The target was a KEN domain-containing protein from the salmon family, Salmonidae, and the sequence used may represent a single domain of it.

Target sequence: MINENPDDRPTVEETLNHPLFWKPQRRVEYLRRIGNEKEVGKYSDADQKLLEALKQSATERSFCQWRSKLPSELMKKMDGKQPYPENMLGLLRFIRNLHEHNAEDLESVDLMNMFPDLFGCVYMLAKKQSWNSRPGLKNVFQRDLRS

The site was a largely helical surface, and the starting binder was a minibinder of 70 residues.

Starting binder sequence: NVSEKEIERLKKMQLKLEERIIIVREFIAEYGEFENPEYFEELEELLAKLERLYKRPERRLERIIKKMAA

Folding the sequences together gives this model.
Amino acid sequence: MINENPDDRPTVEETLNHPLFWKPQRRVEYLRRIGNEKEVGKYSDADQKLLEALKQSATERSFCQWRSKLPSELMKKMDGKQPYPENMLGLLRFIRNLHEHNAEDLESVDLMNMFPDLFGCVYMLAKKQSWNSRPGLKNVFQRDLRS
Amino acid sequence: NVSEKEIERLKKMQLKLEERIIIVREFIAEYGEFENPEYFEELEELLAKLERLYKRPERRLERIIKKMAA
């Protein structure tokens, strides 16, 4: 951070409110909002620089077969003309659409348990891309009232 | 009276920090290493920060208790 004091450490409050300690509902909300970012919304015609960055990271292999972890009936329902690609961008857009358009099906899947590494990978990507300060995402970091 | 309020505040902070330390340790043991080394490193740093922060209320409680016992 460019304006750090000599200690260069987050406050006690920031440390206590690290995203790992968010309740599952708040973490899913964050993932949903990430799915609304323009770079993720273009998942079928994605920015090649972003795809290259994902390809060069260890995270690409983590999500190359995510479709098989989900119930086949849910995938049939969610697939449109084009199936979601088997990568992190496809998974993020799938989660966003599931949350926004098929909320009743969310009860049948435990996304945080099915994809234990997803939140961490997405959080680190968003940090590296500087997405977390964007208007669509910063409010998740300011939601002390939602516990 | 004031010391009792400060002791209560410090013990509450210790409980919050202890709970979070347990969560991070369990998460690191189960999930962190294999999928995203950068996130694993983030969590190790978080754990170190929490452990350092835990020492502050611990030391302050010791001082207050010593003064009250003297």

One part of the site ran from target Val12 to Phe21 and included Thr15, Leu16, His18 and Leu20. Another ran from Pro116 to Lys128. The binder faced them with two helices and the connecting loop. All structures and binding outcomes here were estimated by computation, and none was measured. Each trial altered the best design then available, called the parent sequence.

## Trial 1: Glu38 and Leu46

Changing binder Glu38 to Pro and Leu46 to Met gave a variant predicted to engage the target less strongly than the parent sequence. Both positions lay in the second helix. Methionine kept leucine's contacts with target His18 and Phe21, but proline traded a salt bridge to target Lys128 for packing against Thr59, Asp117 and Cys121, and the binder shifted. The lost charge pair or proline's rigid backbone may have been responsible.

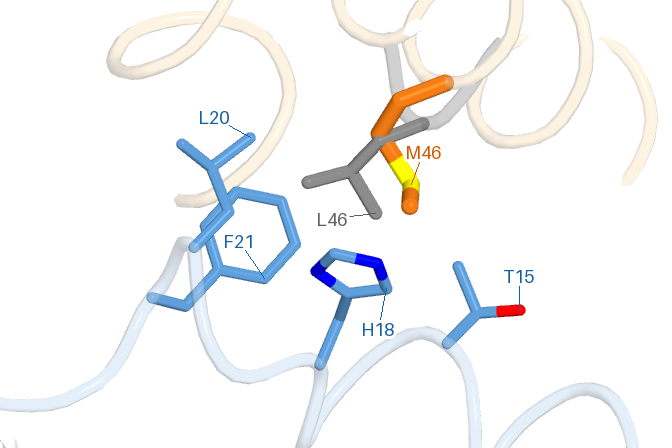
Binder Leu46 to Met beside target Thr15, His18, Leu20 and Phe21, with the old side chain gray, the new one orange and target residues blue. In every panel, a dashed line is a polar contact in that particular model; the text follows the consensus of the predictions, so the two can differ.

## Trial 2: Leu43 and Lys49

Binder Leu43 to Tyr with Lys49 to Trp was predicted to impair binding. Tyrosine still met target Leu20, while tryptophan kept the contact with target Pro10, reached Arg9 and hydrogen-bonded to Thr15. However, Met13, Val24 and Tyr31 in the binder's first helix each lost a contact, suggesting that added bulk on one helix unsettled the other.

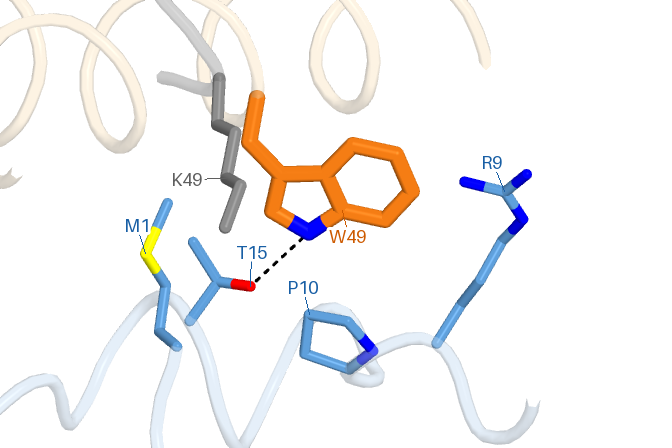
Binder Lys49 to Trp near target Arg9, Pro10 and Thr15.

## Trial 3: Val24

The binder bearing Val24 to Gly was computed to engage the target more tightly than the parent sequence. Valine, in the first helix, had rested against target Leu20 and Phe21, which glycine scarcely reached. In the second helix, however, binder Tyr39, Leu46 and Lys49 gained contacts with target His18, Leu20 and Thr15, respectively. Binder Glu35 also ceased to crowd the similarly charged target Asp117, although some packing on target Val12 and Met124 was lost. Removing a side chain may have let the whole binder settle more favorably. The change was carried forward.

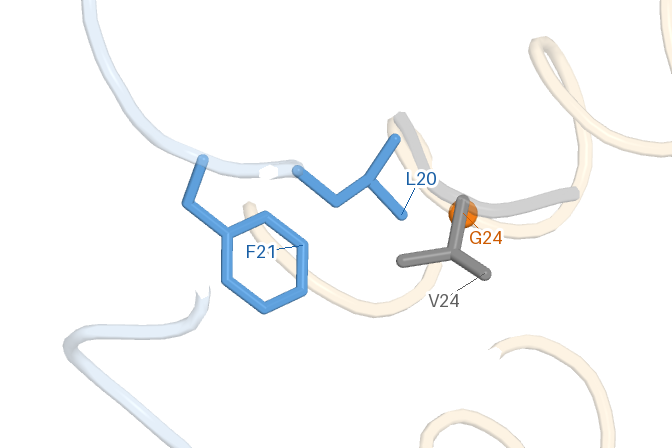
Binder Val24 to Gly beside target Leu20 and Phe21.

## Trial 4: Leu43 and Leu50

Binder Leu43 to Phe with Leu50 to Gln greatly reduced predicted affinity. In the parent sequence, Leu43 lay against target Leu20, and Leu50 against target Thr15 and Phe21. The variant could not be placed reliably on the target, so its contacts were unknown. A bulky ring and a polar amide could each have disturbed this mostly nonpolar patch.

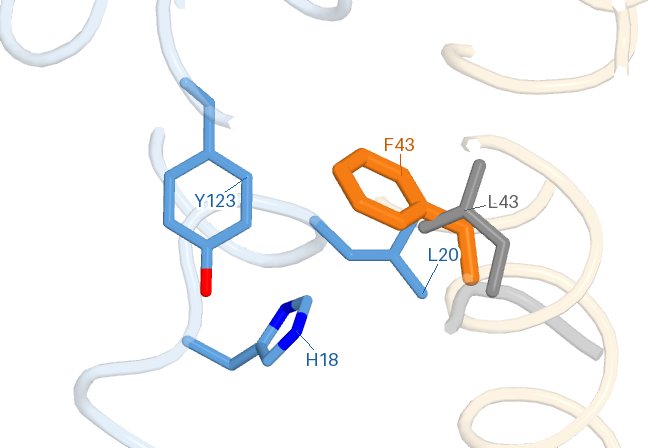
Binder Leu43 to Phe with target His18, Leu20 and Tyr123.

## Trial 5: Asn36 and Leu43

Modeling suggested that binder Asn36 to Tyr with Leu43 to Glu loosened binding severely. Asn36, in the loop, had touched target Cys121, but no dependable arrangement emerged for the variant. Burying a carboxylate beside target Leu20 would be costly because the charge must shed its water, though the larger loop residue may also have interfered.

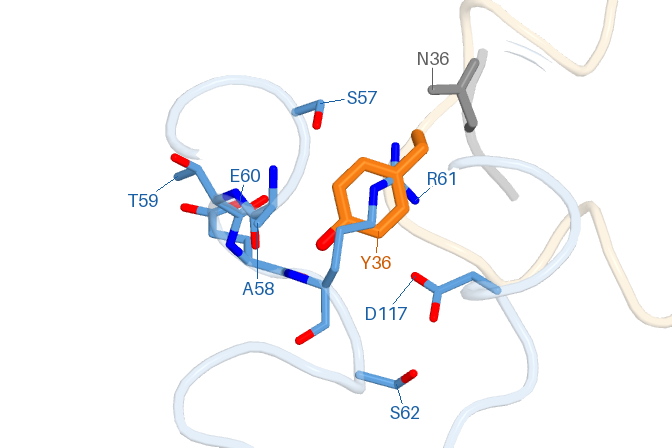
Binder Asn36 to Tyr, overlaid on the earlier design's pose, near target Ser57 through Ser62 and Asp117.

## Trial 6: Glu38 and Tyr39

With Glu38 to Arg and Tyr39 to Phe in place, the binder fell far below the parent sequence in predicted binding. Arginine put a positive charge near target Lys128, where glutamate had formed a salt bridge. Phenylalanine, lacking tyrosine's hydroxyl, stayed against target Gly120 and Met124 but lost His18 and Tyr123. The backbone hydrogen bond from binder Phe34 to target Arg61 also disappeared. Repulsion and reduced packing were both plausible causes.

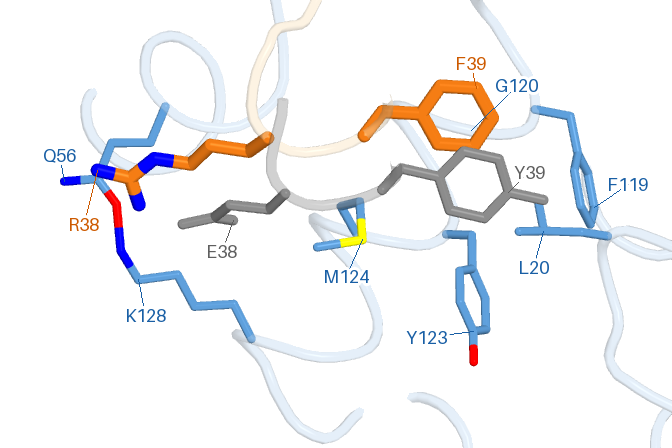
Binder Glu38 to Arg and Tyr39 to Phe near target Gly120, Tyr123, Met124 and Lys128.

## Trial 7: Met13 and Leu46

The binder variant combining Met13 to Lys and Leu46 to Tyr was predicted to engage the target far less strongly than the parent sequence. Met13, in the first helix, had packed against target Leu16, whereas lysine only grazed Val12. Tyrosine added a hydrogen bond to the backbone of target Thr15 but lost Leu20, and binder Leu53 parted from target Val12. The new bond apparently could not repay the lost nonpolar packing.

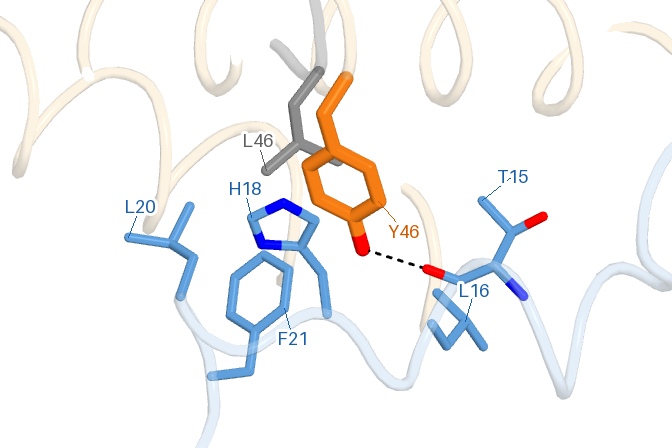
Binder Leu46 to Tyr among target Thr15, Leu16, His18, Leu20 and Phe21.

## Trial 8: Arg20

Binder Arg20 to Trp was expected to impair binding greatly. From the first helix, arginine had lain against target Leu16 and Phe21 while hydrogen-bonding to the Leu16 backbone. Tryptophan kept the packing and reached target Val12, but lost the bond. A broader nonpolar surface thus seemed a poor substitute for a flexible chain with a polar tip.

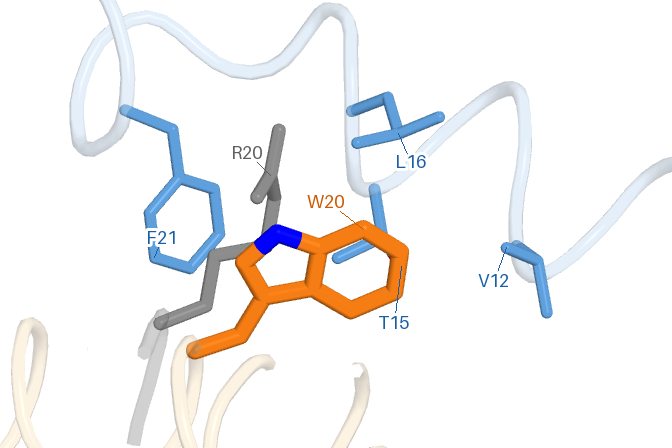
Binder Arg20 to Trp with target Val12, Thr15, Leu16 and Phe21.

## Trial 9: Ile23 and Tyr39

Binder Ile23 to Leu with Tyr39 to Ser sharply lowered computed affinity. Ile23, in the first helix, had touched target Phe21, while Tyr39 had spanned both parts of the site, from target His18 to Gly120, Tyr123 and Met124. The variant's placement was uncertain. Serine was probably too small to fill the ring's space, although the altered branching at position 23 could have contributed.

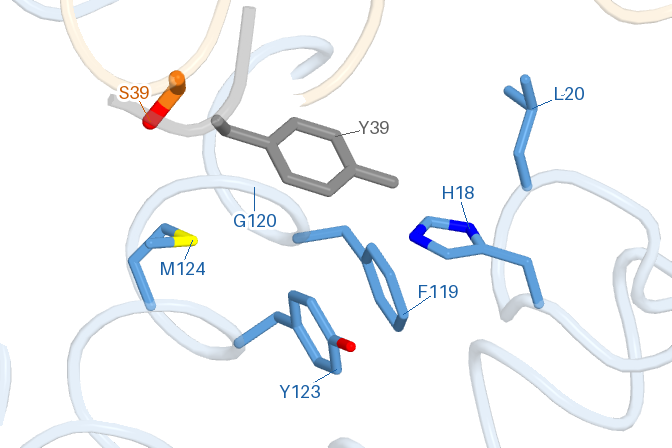
Binder Tyr39 to Ser, overlaid on the earlier design's pose, near target His18, Gly120, Tyr123 and Met124.

## Trial 10: Arg20 and Glu38

The modeled complex suggested that binder Arg20 to Leu with Glu38 to Gln loosened binding. Leucine preserved the packing on target Leu16 and Phe21 without the backbone hydrogen bond. Glutamine touched target Met124 instead of pairing with Lys128. Each change removed a polar interaction, consistent with the earlier losses at these positions, but their separate costs were unknown.

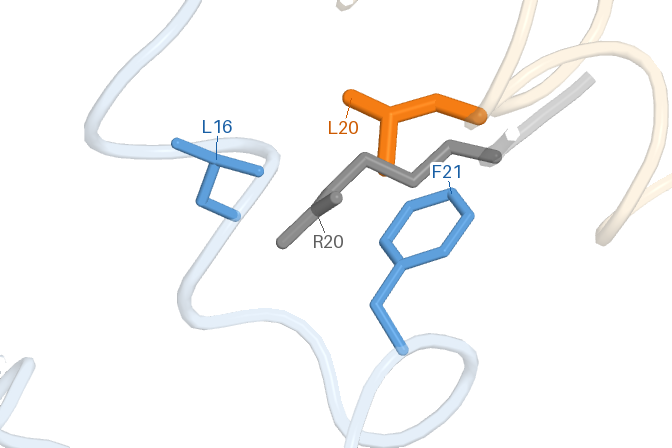
Binder Arg20 to Leu beside target Leu16 and Phe21.

## Trial 11: Tyr31

With Tyr31 to Ile in place, the binder was predicted to underperform the parent sequence by a wide margin. This first-helix tyrosine had touched target Pro116 in the starting design, but it had no steady target contact in the parent sequence, nor did isoleucine in the variant. Direct contacts therefore did not explain the result. The binder shifted, losing interactions at Phe34, Tyr39 and Leu46, so tyrosine may have supported the binder's own shape.

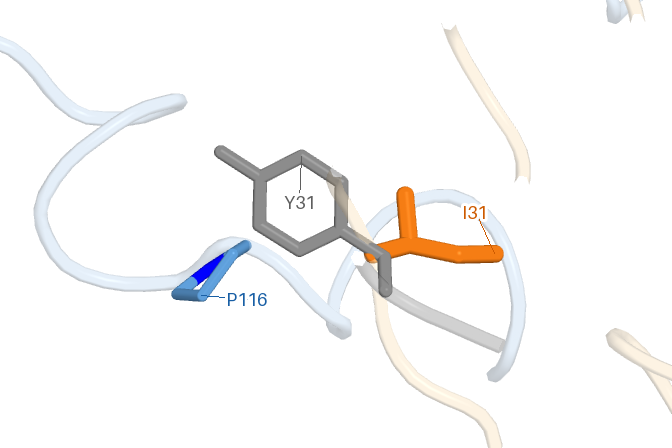
Binder Tyr31 to Ile with target Pro116.

## Trial 12: Asn36 and Arg56

Changing binder Asn36 to Ile and Arg56 to Ser gave much weaker predicted engagement. In the parent sequence, Asn36 met target Cys121, and Arg56 in the second helix formed a salt bridge with target Asp8. No trustworthy complex was obtained for the variant. Serine could not supply that charge pair, and branched isoleucine may have suited the loop poorly.

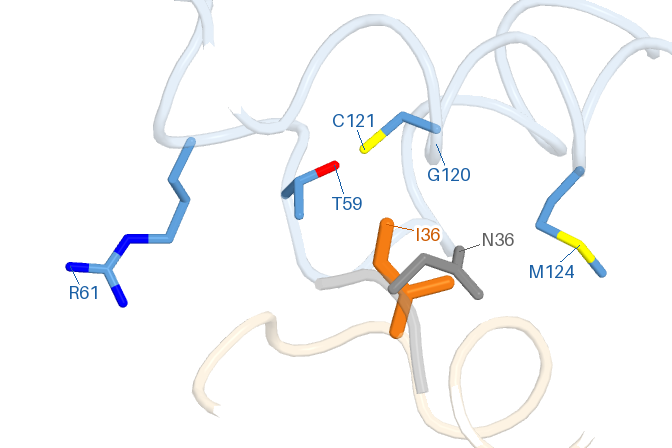
Binder Asn36 to Ile near target Thr59, Arg61, Gly120, Cys121 and Met124.

## Trial 13: Leu43

Binder Leu43 to Met impaired binding in the prediction. Methionine retained the contact with target Leu20, which binder Leu47 now also reached, while binder Lys49 lost target Thr15. These small differences offered no clear explanation. Since both side chains were nonpolar, leucine's branched shape may have mattered.

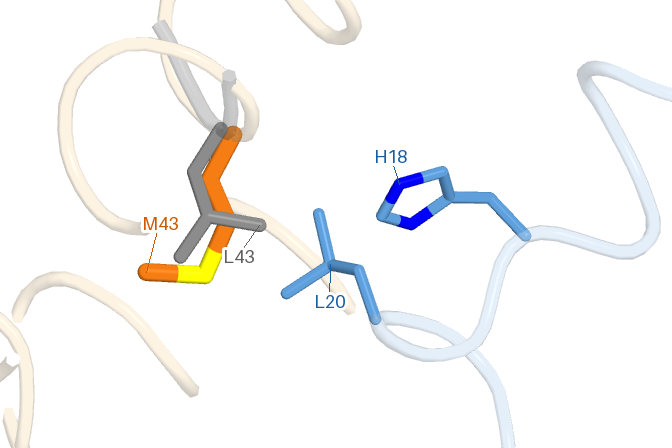
Binder Leu43 to Met beside target His18 and Leu20.

## Trial 14: Lys12 and Phe27

The binder bearing Lys12 to Glu and Phe27 to Tyr was predicted to engage the target more tightly than the parent sequence. Both changes lay in the first helix. Position 12 made no lasting target contact before or after, and tyrosine rested on target Leu20 as phenylalanine had. Binder Met13 regained its contact with target Val12. Altered charge or a subtle adjustment of the helix may have helped, but neither change could be credited alone. Both were carried forward alongside Gly24.

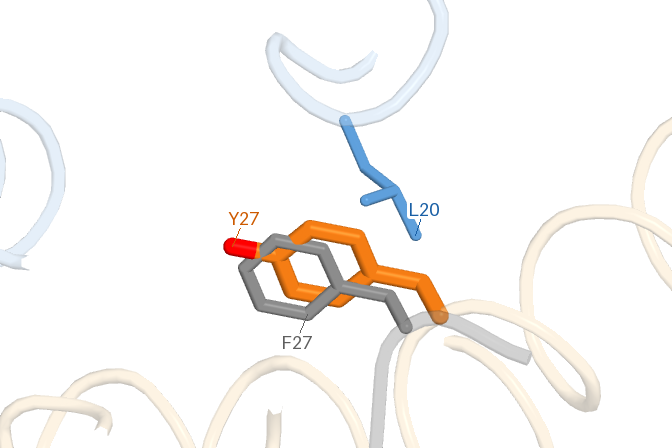
Binder Phe27 to Tyr beside target Leu20.

## Trial 15: Leu50

Binder Leu50 to Arg caused a large loss of computed affinity relative to the new parent sequence. Leucine had packed against target Thr15 and Phe21, and the variant had no well-defined position on the target. Together with the earlier glutamine variant, this suggested that the position needed a nonpolar side chain.

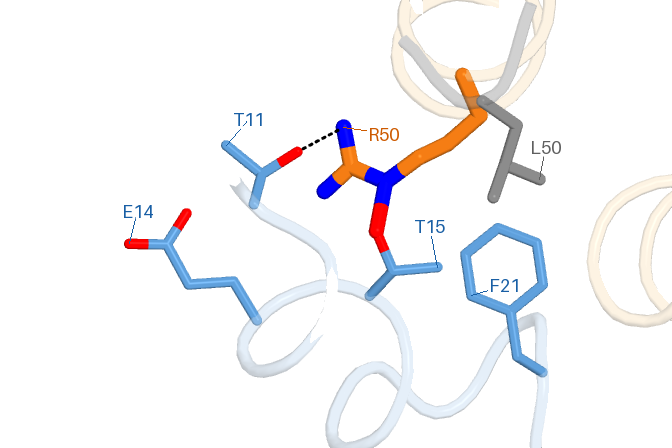
Binder Leu50 to Arg near target Thr11, Glu14, Thr15 and Phe21.

## Trial 16: Leu43

The model indicated that binder Leu43 to His loosened binding greatly. Histidine still touched target Leu20, but the first helix's contacts were redistributed. Binder Met13 and Leu17 both lost target Leu16, and Met13 also lost Val12, while binder Arg20, Tyr27 and Tyr31 found additional partners. A polar ring probably fitted this nonpolar position poorly, with effects that spread along the interface.

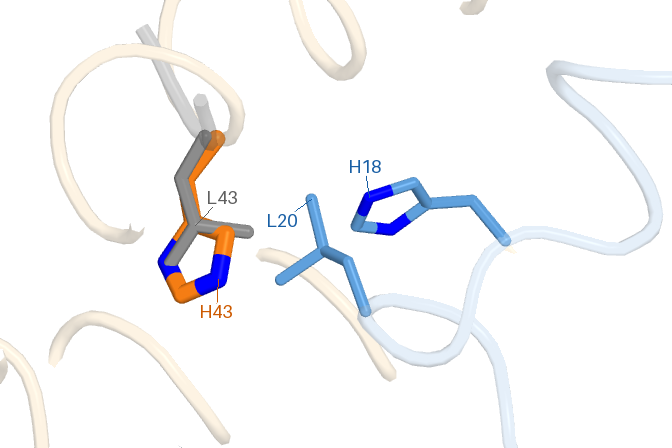
Binder Leu43 to His beside target His18 and Leu20.

## The resulting design

The best design came from trial 14 and carried Lys12 to Glu, Val24 to Gly and Phe27 to Tyr. It was predicted to bind better than the starting design, and its interface was modeled with confidence.

Final binder sequence: NVSEKEIERLKEMQLKLEERIIIGREYIAEYGEFENPEYFEELEELLAKLERLYKRPERRLERIIKKMAA

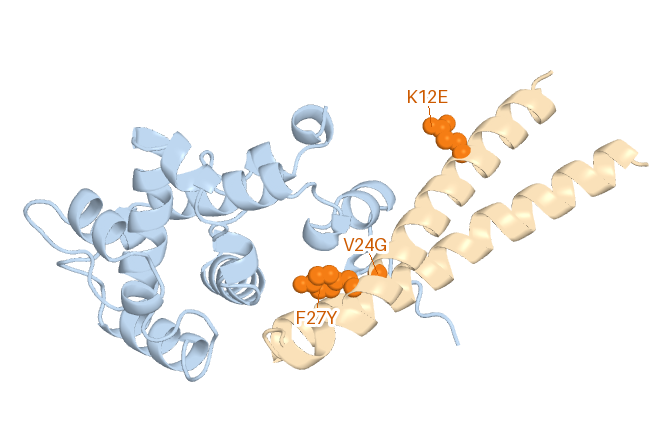
The final complex, with the target pale blue, the binder pale orange and side chains that differ from the start as orange spheres.

The predictions favored a binder that covered target Val12, Thr15, Leu16, Leu20 and Phe21 with nonpolar side chains, here Met13, Leu17, Ile23, Leu43, Leu46, Leu50 and Leu53, along with an aromatic ring at position 27. Single changes most clearly supported leucine at positions 43 and 50. They also favored glycine over valine at 24, tyrosine over isoleucine at 31, and arginine at 20, where it bonded to the target Leu16 backbone.

Across the rest of the site, paired changes supported keeping binder Asn36 against target Cys121, Tyr39 between target His18 and Tyr123, and an acidic residue at 38 opposite target Lys128. Binder Glu42 paired with target Lys127 but was never varied. The predictions argued against polar or oversized residues in the leucine patch, a positive charge facing target Lys128, and trading an existing hydrogen bond or salt bridge for extra packing.